Designing an antibody Fv against bacterial large ribosomal subunit protein bL9

Target, bL9 (possibly one domain of it): MKVILLKDVKGLGKKDDVVNASDGYARNYLIPRGLGVEATESSIRQLKEKKRMEEEKKAREKKEAQDLAQRLNSTGVVIKVKAGNDKIFGSVTSKEIAEKLKEQHGIDVDKRKIMLEEPIKYLGTFYVDVWLYPEVTAKLKVVIEGE

Starting Fv, with heavy chain (HC) and light chain (LC) each numbered sequentially: VH: QVQLQQSDAELVKPGASVKISCKASGYIFINRAMHWVKQKPEQGLEWIGYIHTIRGSTKYNEKFKGKATLTADKSSSTAYMQLNSLTSEDSAVYFCKMGQILYWGQGTTLTVSS VL: DIVMTQSQKFMSTSLGNRVSVTCKASQNVDYKLAWFQQKPGQSPKTLIYSADLRASGVPDRFTGSGSGTDFTLTINNVQSEDLAEYFCQQSKSGPRTFGGGTKLEIK

Here is the predicted structure of the unmutated complex.
């Protein structure tokens, strides 16, 4: 009997696989426990529709990330700090950059997605990569000014 | 899909210097750090340092200060690593790597032999 | 320097299995931990950065977890192309340092 797995089953297959199982194993174990459903023309069609919806969701998420990347690419943050000459007192980290994005532009970005090589210790203009989604990265302008 | 192209393998004599190049294609060169990494089979991977490709600022692993000099030419989108006073201990594969999340170069094998 | 330790030098598994590669830092590195894959004869490829963020082009069967000093790379549904060496790297402080690597063999 062919069975569409509803969950990962050790030694048999992964969720959404169509596998061959003995009729007894399928009818007395897999199906009653909600681990699988008989692979019929109807159940295969349902599986295809589910996979199509998942691909559409991923495409939508990527599009939203691309739109956010466009905003970040045209956006800058200004961080004013105390400095002596060109060196600031302390440093600017991804945390401060994330906070200023929210404060100045209403943009929420997880600080871990802000790819800062080192804490910034000097006044000036810096550009940092922001990871948004697989294959979607933005370049954010960060301006560090003296108070 | 290699976007970092390194210069060809080098065979050099002890005491010489060598300059390994790493050319970035397209948009990825601008305002990014180019890292350099040494790999020897028995010693694993060692981070040499980085250069910001536009600002020119550098950070070195102390172990490689004086051994390696990192430069960049933004007009050609190329980063360089010069290795001086070569010994057999410098025989390795050297990789360039763009930032923390982007690509590795294909590697440049350096053989230092009498 | 922060020492990165991968206690398992070699691991062996079968197709379809789940494996976990561990990495321990000598000091707190927060989330500043990356994982790389190096297949025989190839340059390394970035898999995970910031402990759990998957790099571009990396299958979702690769996942990272952990923070601070203890980190794990999990490979679900191991495939034949996963035959490689896996390295962790910290970028929190001092020179970037790598783990010694873990070679994964597929039976």

Every structure and effect described here comes from computational prediction, and none was measured.

1. The HC Y50E change was predicted to compromise affinity severely. In the starting design, which served as the first template, this CDR-H2 tyrosine packed against E118 in a target loop. With glutamate there, no reliable binding pose emerged. Losing the ring and placing a negative charge beside an acidic residue probably both hurt.

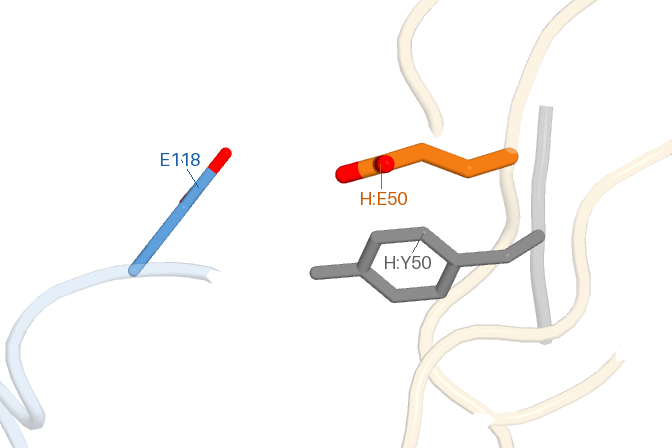
HC Y50E beside target E118, with the old side chain in gray, the new one in orange and target residues in blue. Here and below, any dashes link polar atoms that lie close in one sampled model; the discussion ignores those that don't recur across predictions.

2. For LC L53N, the call was a steep fall in predicted binding. The CDR-L2 leucine had rested against K113 in a target helix, and the asparagine variant could not be placed with confidence. Lysine has a long hydrocarbon stem, which a short polar amide would presumably cover less well than leucine. The template stayed as it was.

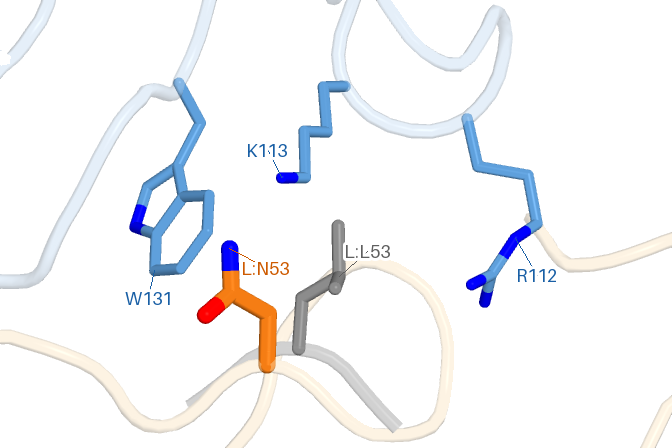
LC L53N laid onto the earlier design's pose, with target R112, K113 and W131.

3. As a bL9 binder, the HC A33Y variant was predicted to be superior to the template. Both the old and new CDR-H1 side chains packed against target E117. The partner was the same, so the gain may have come from the ring covering more of that loop than a methyl group could. This variant became the template.

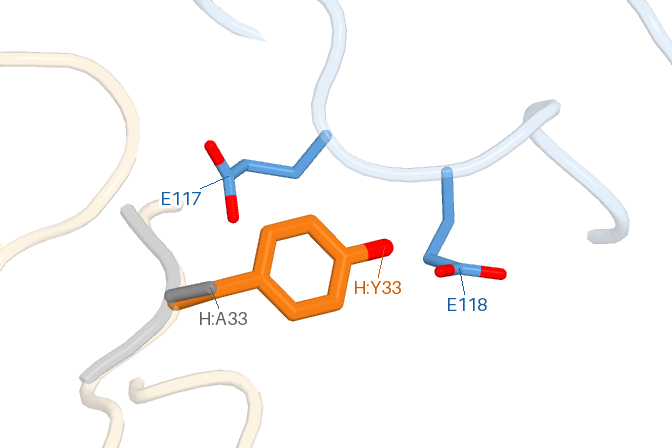
HC A33Y near target E117 and E118, with the old binder laid onto the new pose.

4. After LC R96D, the Fv was expected to bind far more loosely. The CDR-L3 arginine had formed salt bridges with target E117 and E118, plus a hydrogen bond to the E117 backbone. Aspartate left no credible pose. Reversing the charge plausibly turned attraction to the acidic pair into repulsion, and the arginine was kept.

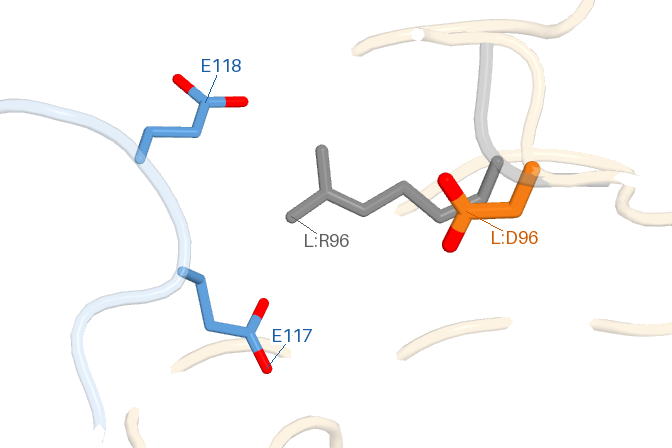
LC R96D with target E117 and E118.

5. With HC Y33R, predicted binding went down. The arginine still packed on target E117 and added a salt bridge to it, while HC N31 picked up target F126 and HC Q100 reached target M115 and L116. However, LC R96 lost both its salt bridge and its backbone hydrogen bond to E117. The two arginines may have competed for one glutamate, with no net gain to offset the missing ring. Tyrosine stayed.

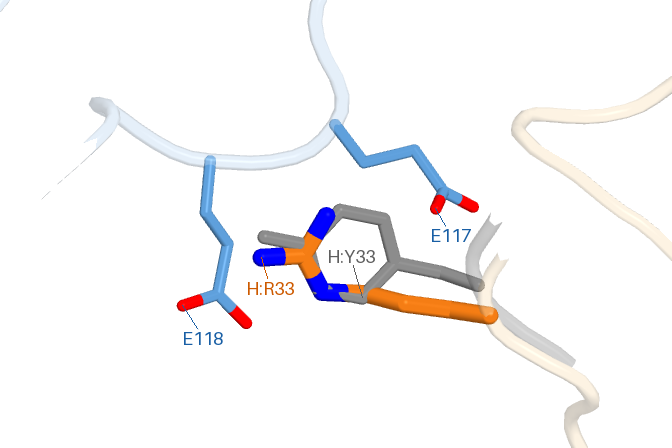
HC Y33R with target E117 and E118.

6. The LC R96N change cut predicted affinity drastically. The arginine's bonds to target E117 and E118 again gave way to an uncertain pose. Since asparagine is neutral, repulsion alone was unlikely to explain the earlier aspartate result. The position seemed to need arginine's positive charge, its reach, or both.

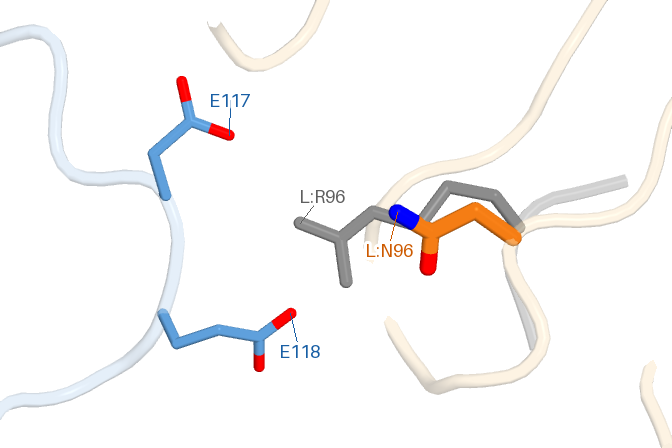
LC R96N with target E117 and E118.

7. The call on HC R32K was that computed binding stayed flat. Like arginine, lysine at this CDR-H1 position formed a salt bridge with D129 on a target strand and sat close to the like charge of target K139. Either cation apparently served. The bridge from LC R96 to target E117 dropped out without an evident penalty, and the template kept R32.

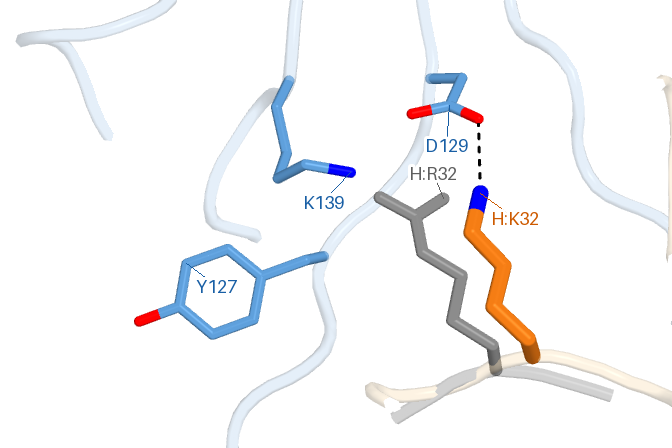
HC R32K with target Y127, D129 and K139.

8. HC Y27R left the Fv on par with the template for predicted binding. Neither side chain at this CDR-H1 position made a lasting contact with the target, which fit the neutral result. The bridge from LC R96 to target E117 vanished here too, suggesting that this one contact was dispensable even though the arginine itself mattered. The change was not carried forward.

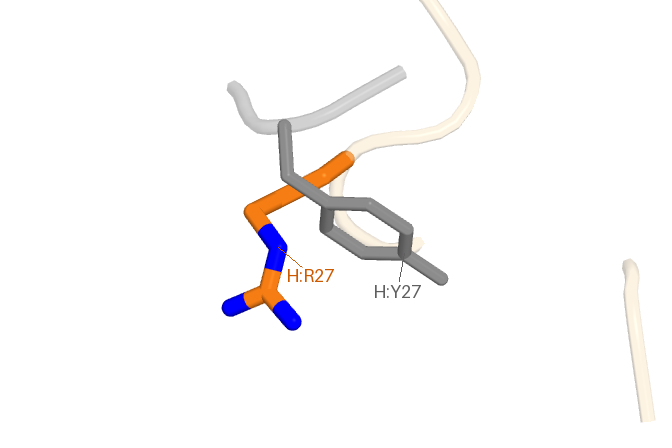
HC Y27R, with no target residue close enough to be drawn.

9. After HC H52W, the Fv was predicted to bind tighter. The CDR-H2 histidine had only grazed target F126, whereas tryptophan packed against both F126 on its strand and Y122 in a nearby loop. The larger indole seemed well suited to spanning the two aromatic rings and burying more nonpolar surface. It joined HC Y33 in the template.

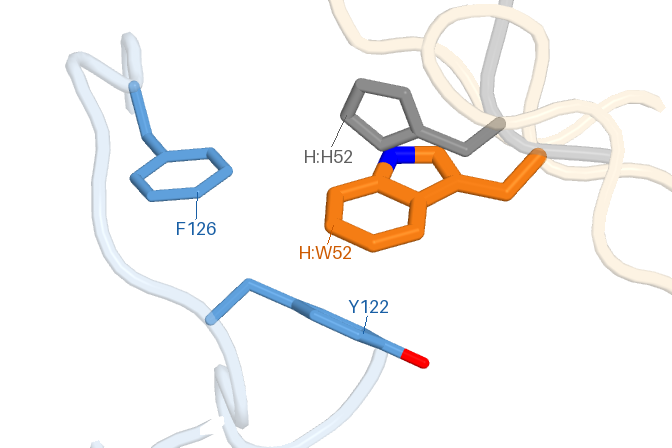
HC H52W with target Y122 and F126.

10. With HC Q100P/LC D52E, modelled binding rose. In CDR-H3, glutamine had brushed target M115, E117 and D129, while proline packed against M115. In CDR-L2, glutamate kept the salt bridge that aspartate had made with target R112. Elsewhere, HC H35 gained packing on target E117, LC R54 met target P134, and LC N77 hydrogen bonded to target D8. Proline's nonpolar ring may have suited methionine, and the longer acid may have reached R112 more easily, but neither change was tested alone. Both entered the template.

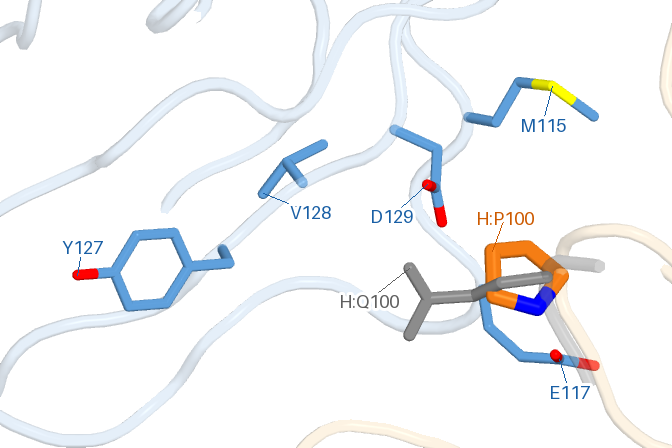
HC Q100P with target M115, E117, Y127, V128 and D129.

11. The LC Y31K change was predicted to weaken affinity. The CDR-L1 tyrosine had lain against R112 in the target helix. Lysine also packed there but brought a positive charge close to the arginine's own. An aromatic ring can stack favorably on a guanidinium group, so the swap probably traded a good contact for a repulsive one. Y31 was retained.

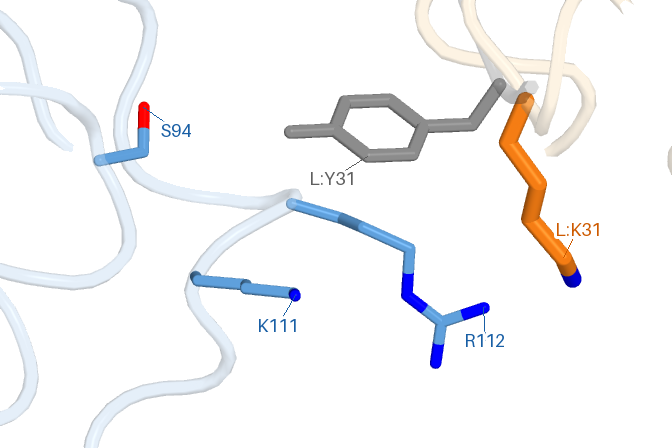
LC Y31K with target S94, K111 and R112.

12. For HC I54Q/G99A, the prediction was essentially unchanged binding. Glutamine in CDR-H2 preserved isoleucine's packing on target F126 and added a hydrogen bond to the target T125 backbone. Alanine in CDR-H3 packed on target E117, which glycine had hardly reached, while HC H35 lost its packing on that residue. Small gains and losses may have cancelled, and neither change was adopted.

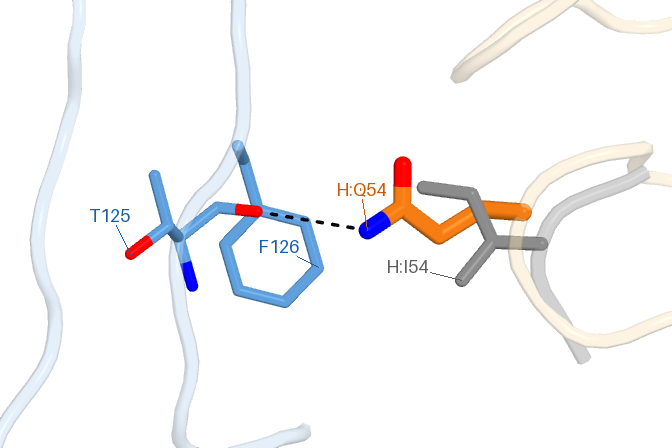
HC I54Q with target T125 and F126.

13. In terms of modelled binding, HC I101L matched the template. Leucine packed against target M115 and D129 just as isoleucine had, so this CDR-H3 site appeared to accept either branching pattern. HC P100 gained contact with target E117, while HC H35 lost its packing there and LC R54 lost its contact with target P134. The template kept isoleucine.

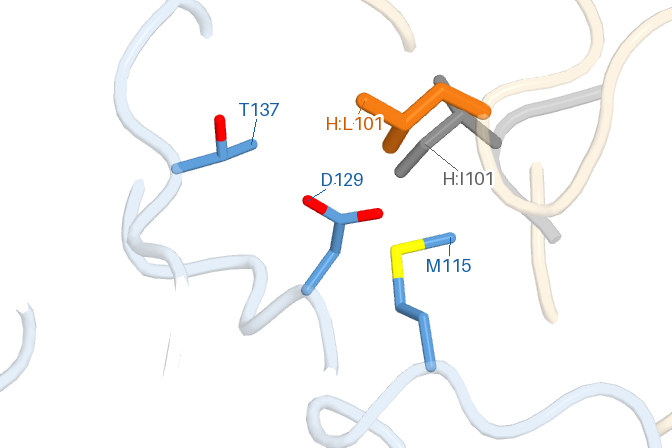
HC I101L with target M115, D129 and T137.

14. After HC Y33P/LC L53F, the Fv was predicted to bind more loosely. Tyrosine had covered target E117 and E118, but proline made no consistent contact. Phenylalanine kept leucine's packing on target K113 and W131 and added R112. The pose also shifted, bringing HC I30 against target Y127 and K139 and moving the hydrogen bond of HC N31 from the target backbone at Y127 to T125. HC Y50 lost its hydrogen bond to target E118, and HC W52 slipped off target Y122. Removing the tyrosine was a plausible cause, given the other results at that position, but the phenylalanine could also have contributed. Neither was kept.

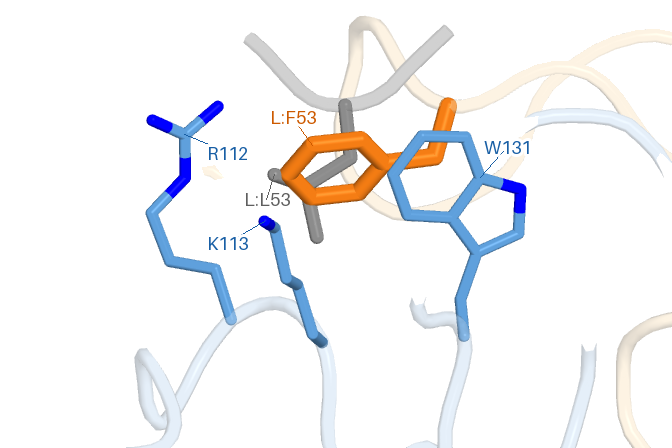
LC L53F with target R112, K113 and W131.

15. With HC I54Q alone, predicted binding stayed put. Glutamine again maintained the packing on target F126 and hydrogen bonded to the target T125 backbone, and LC Q79 picked up a contact with target D8. The new bond may only have repaid the cost of taking a polar group out of water. The template was left unchanged.

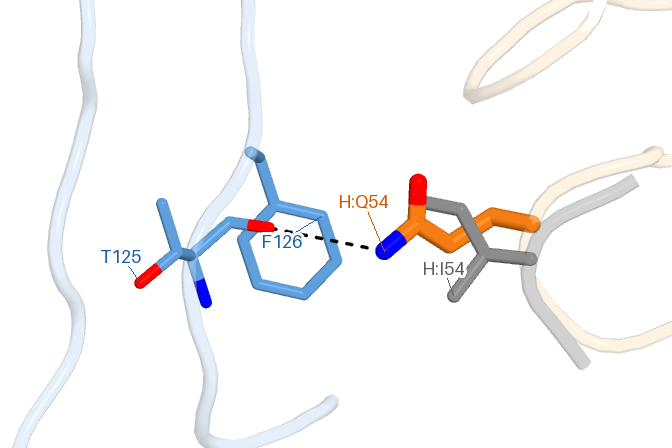
HC I54Q with target T125 and F126.

The best design overall was the template from variant 10, carrying HC A33Y/H52W/Q100P and LC D52E. It was predicted to bind far better than the starting Fv, with a confidently modelled interface.

Final sequence: VH: QVQLQQSDAELVKPGASVKISCKASGYIFINRYMHWVKQKPEQGLEWIGYIWTIRGSTKYNEKFKGKATLTADKSSSTAYMQLNSLTSEDSAVYFCKMGPILYWGQGTTLTVSS VL: DIVMTQSQKFMSTSLGNRVSVTCKASQNVDYKLAWFQQKPGQSPKTLIYSAELRASGVPDRFTGSGSGTDFTLTINNVQSEDLAEYFCQQSKSGPRTFGGGTKLEIK

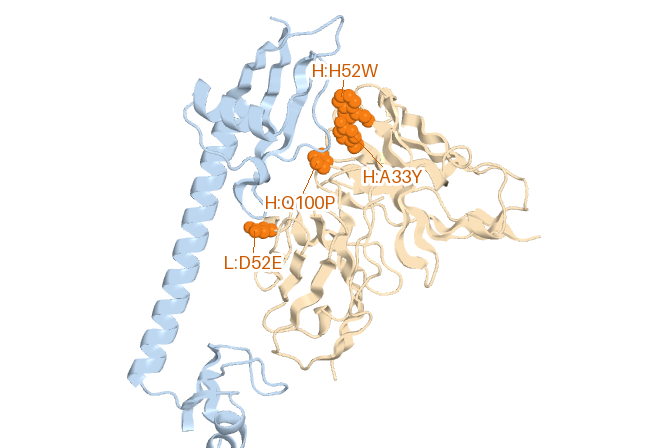
The final complex, with the target in pale blue, the binder in pale orange and side chains that differ from the start as orange spheres.

For this target, the predictions favored meeting the acidic E117/E118 loop with a long cation at LC 96 and tyrosines at HC 33 and HC 50. They favored a large aromatic at HC 52 across target Y122 and F126. Target M115 was covered by nonpolar residues, with either isoleucine or leucine at HC 101 and proline at HC 100, although the proline's benefit was never separated from that of LC E52. Target D129 paired equally well with arginine or lysine at HC 32. At the basic R112/K113 helix, the favored arrangement was an aromatic at LC 31, an acid at LC 52 and leucine at LC 53.

The predictions argued against putting like charges next to target E118 or R112, against short polar residues at LC 53 or LC 96, and against trading the HC 33 ring for a second arginine at the acidic loop. An added salt bridge or hydrogen bond did not by itself improve predicted binding, whereas the two single changes that did both replaced a smaller side chain with a larger aromatic one.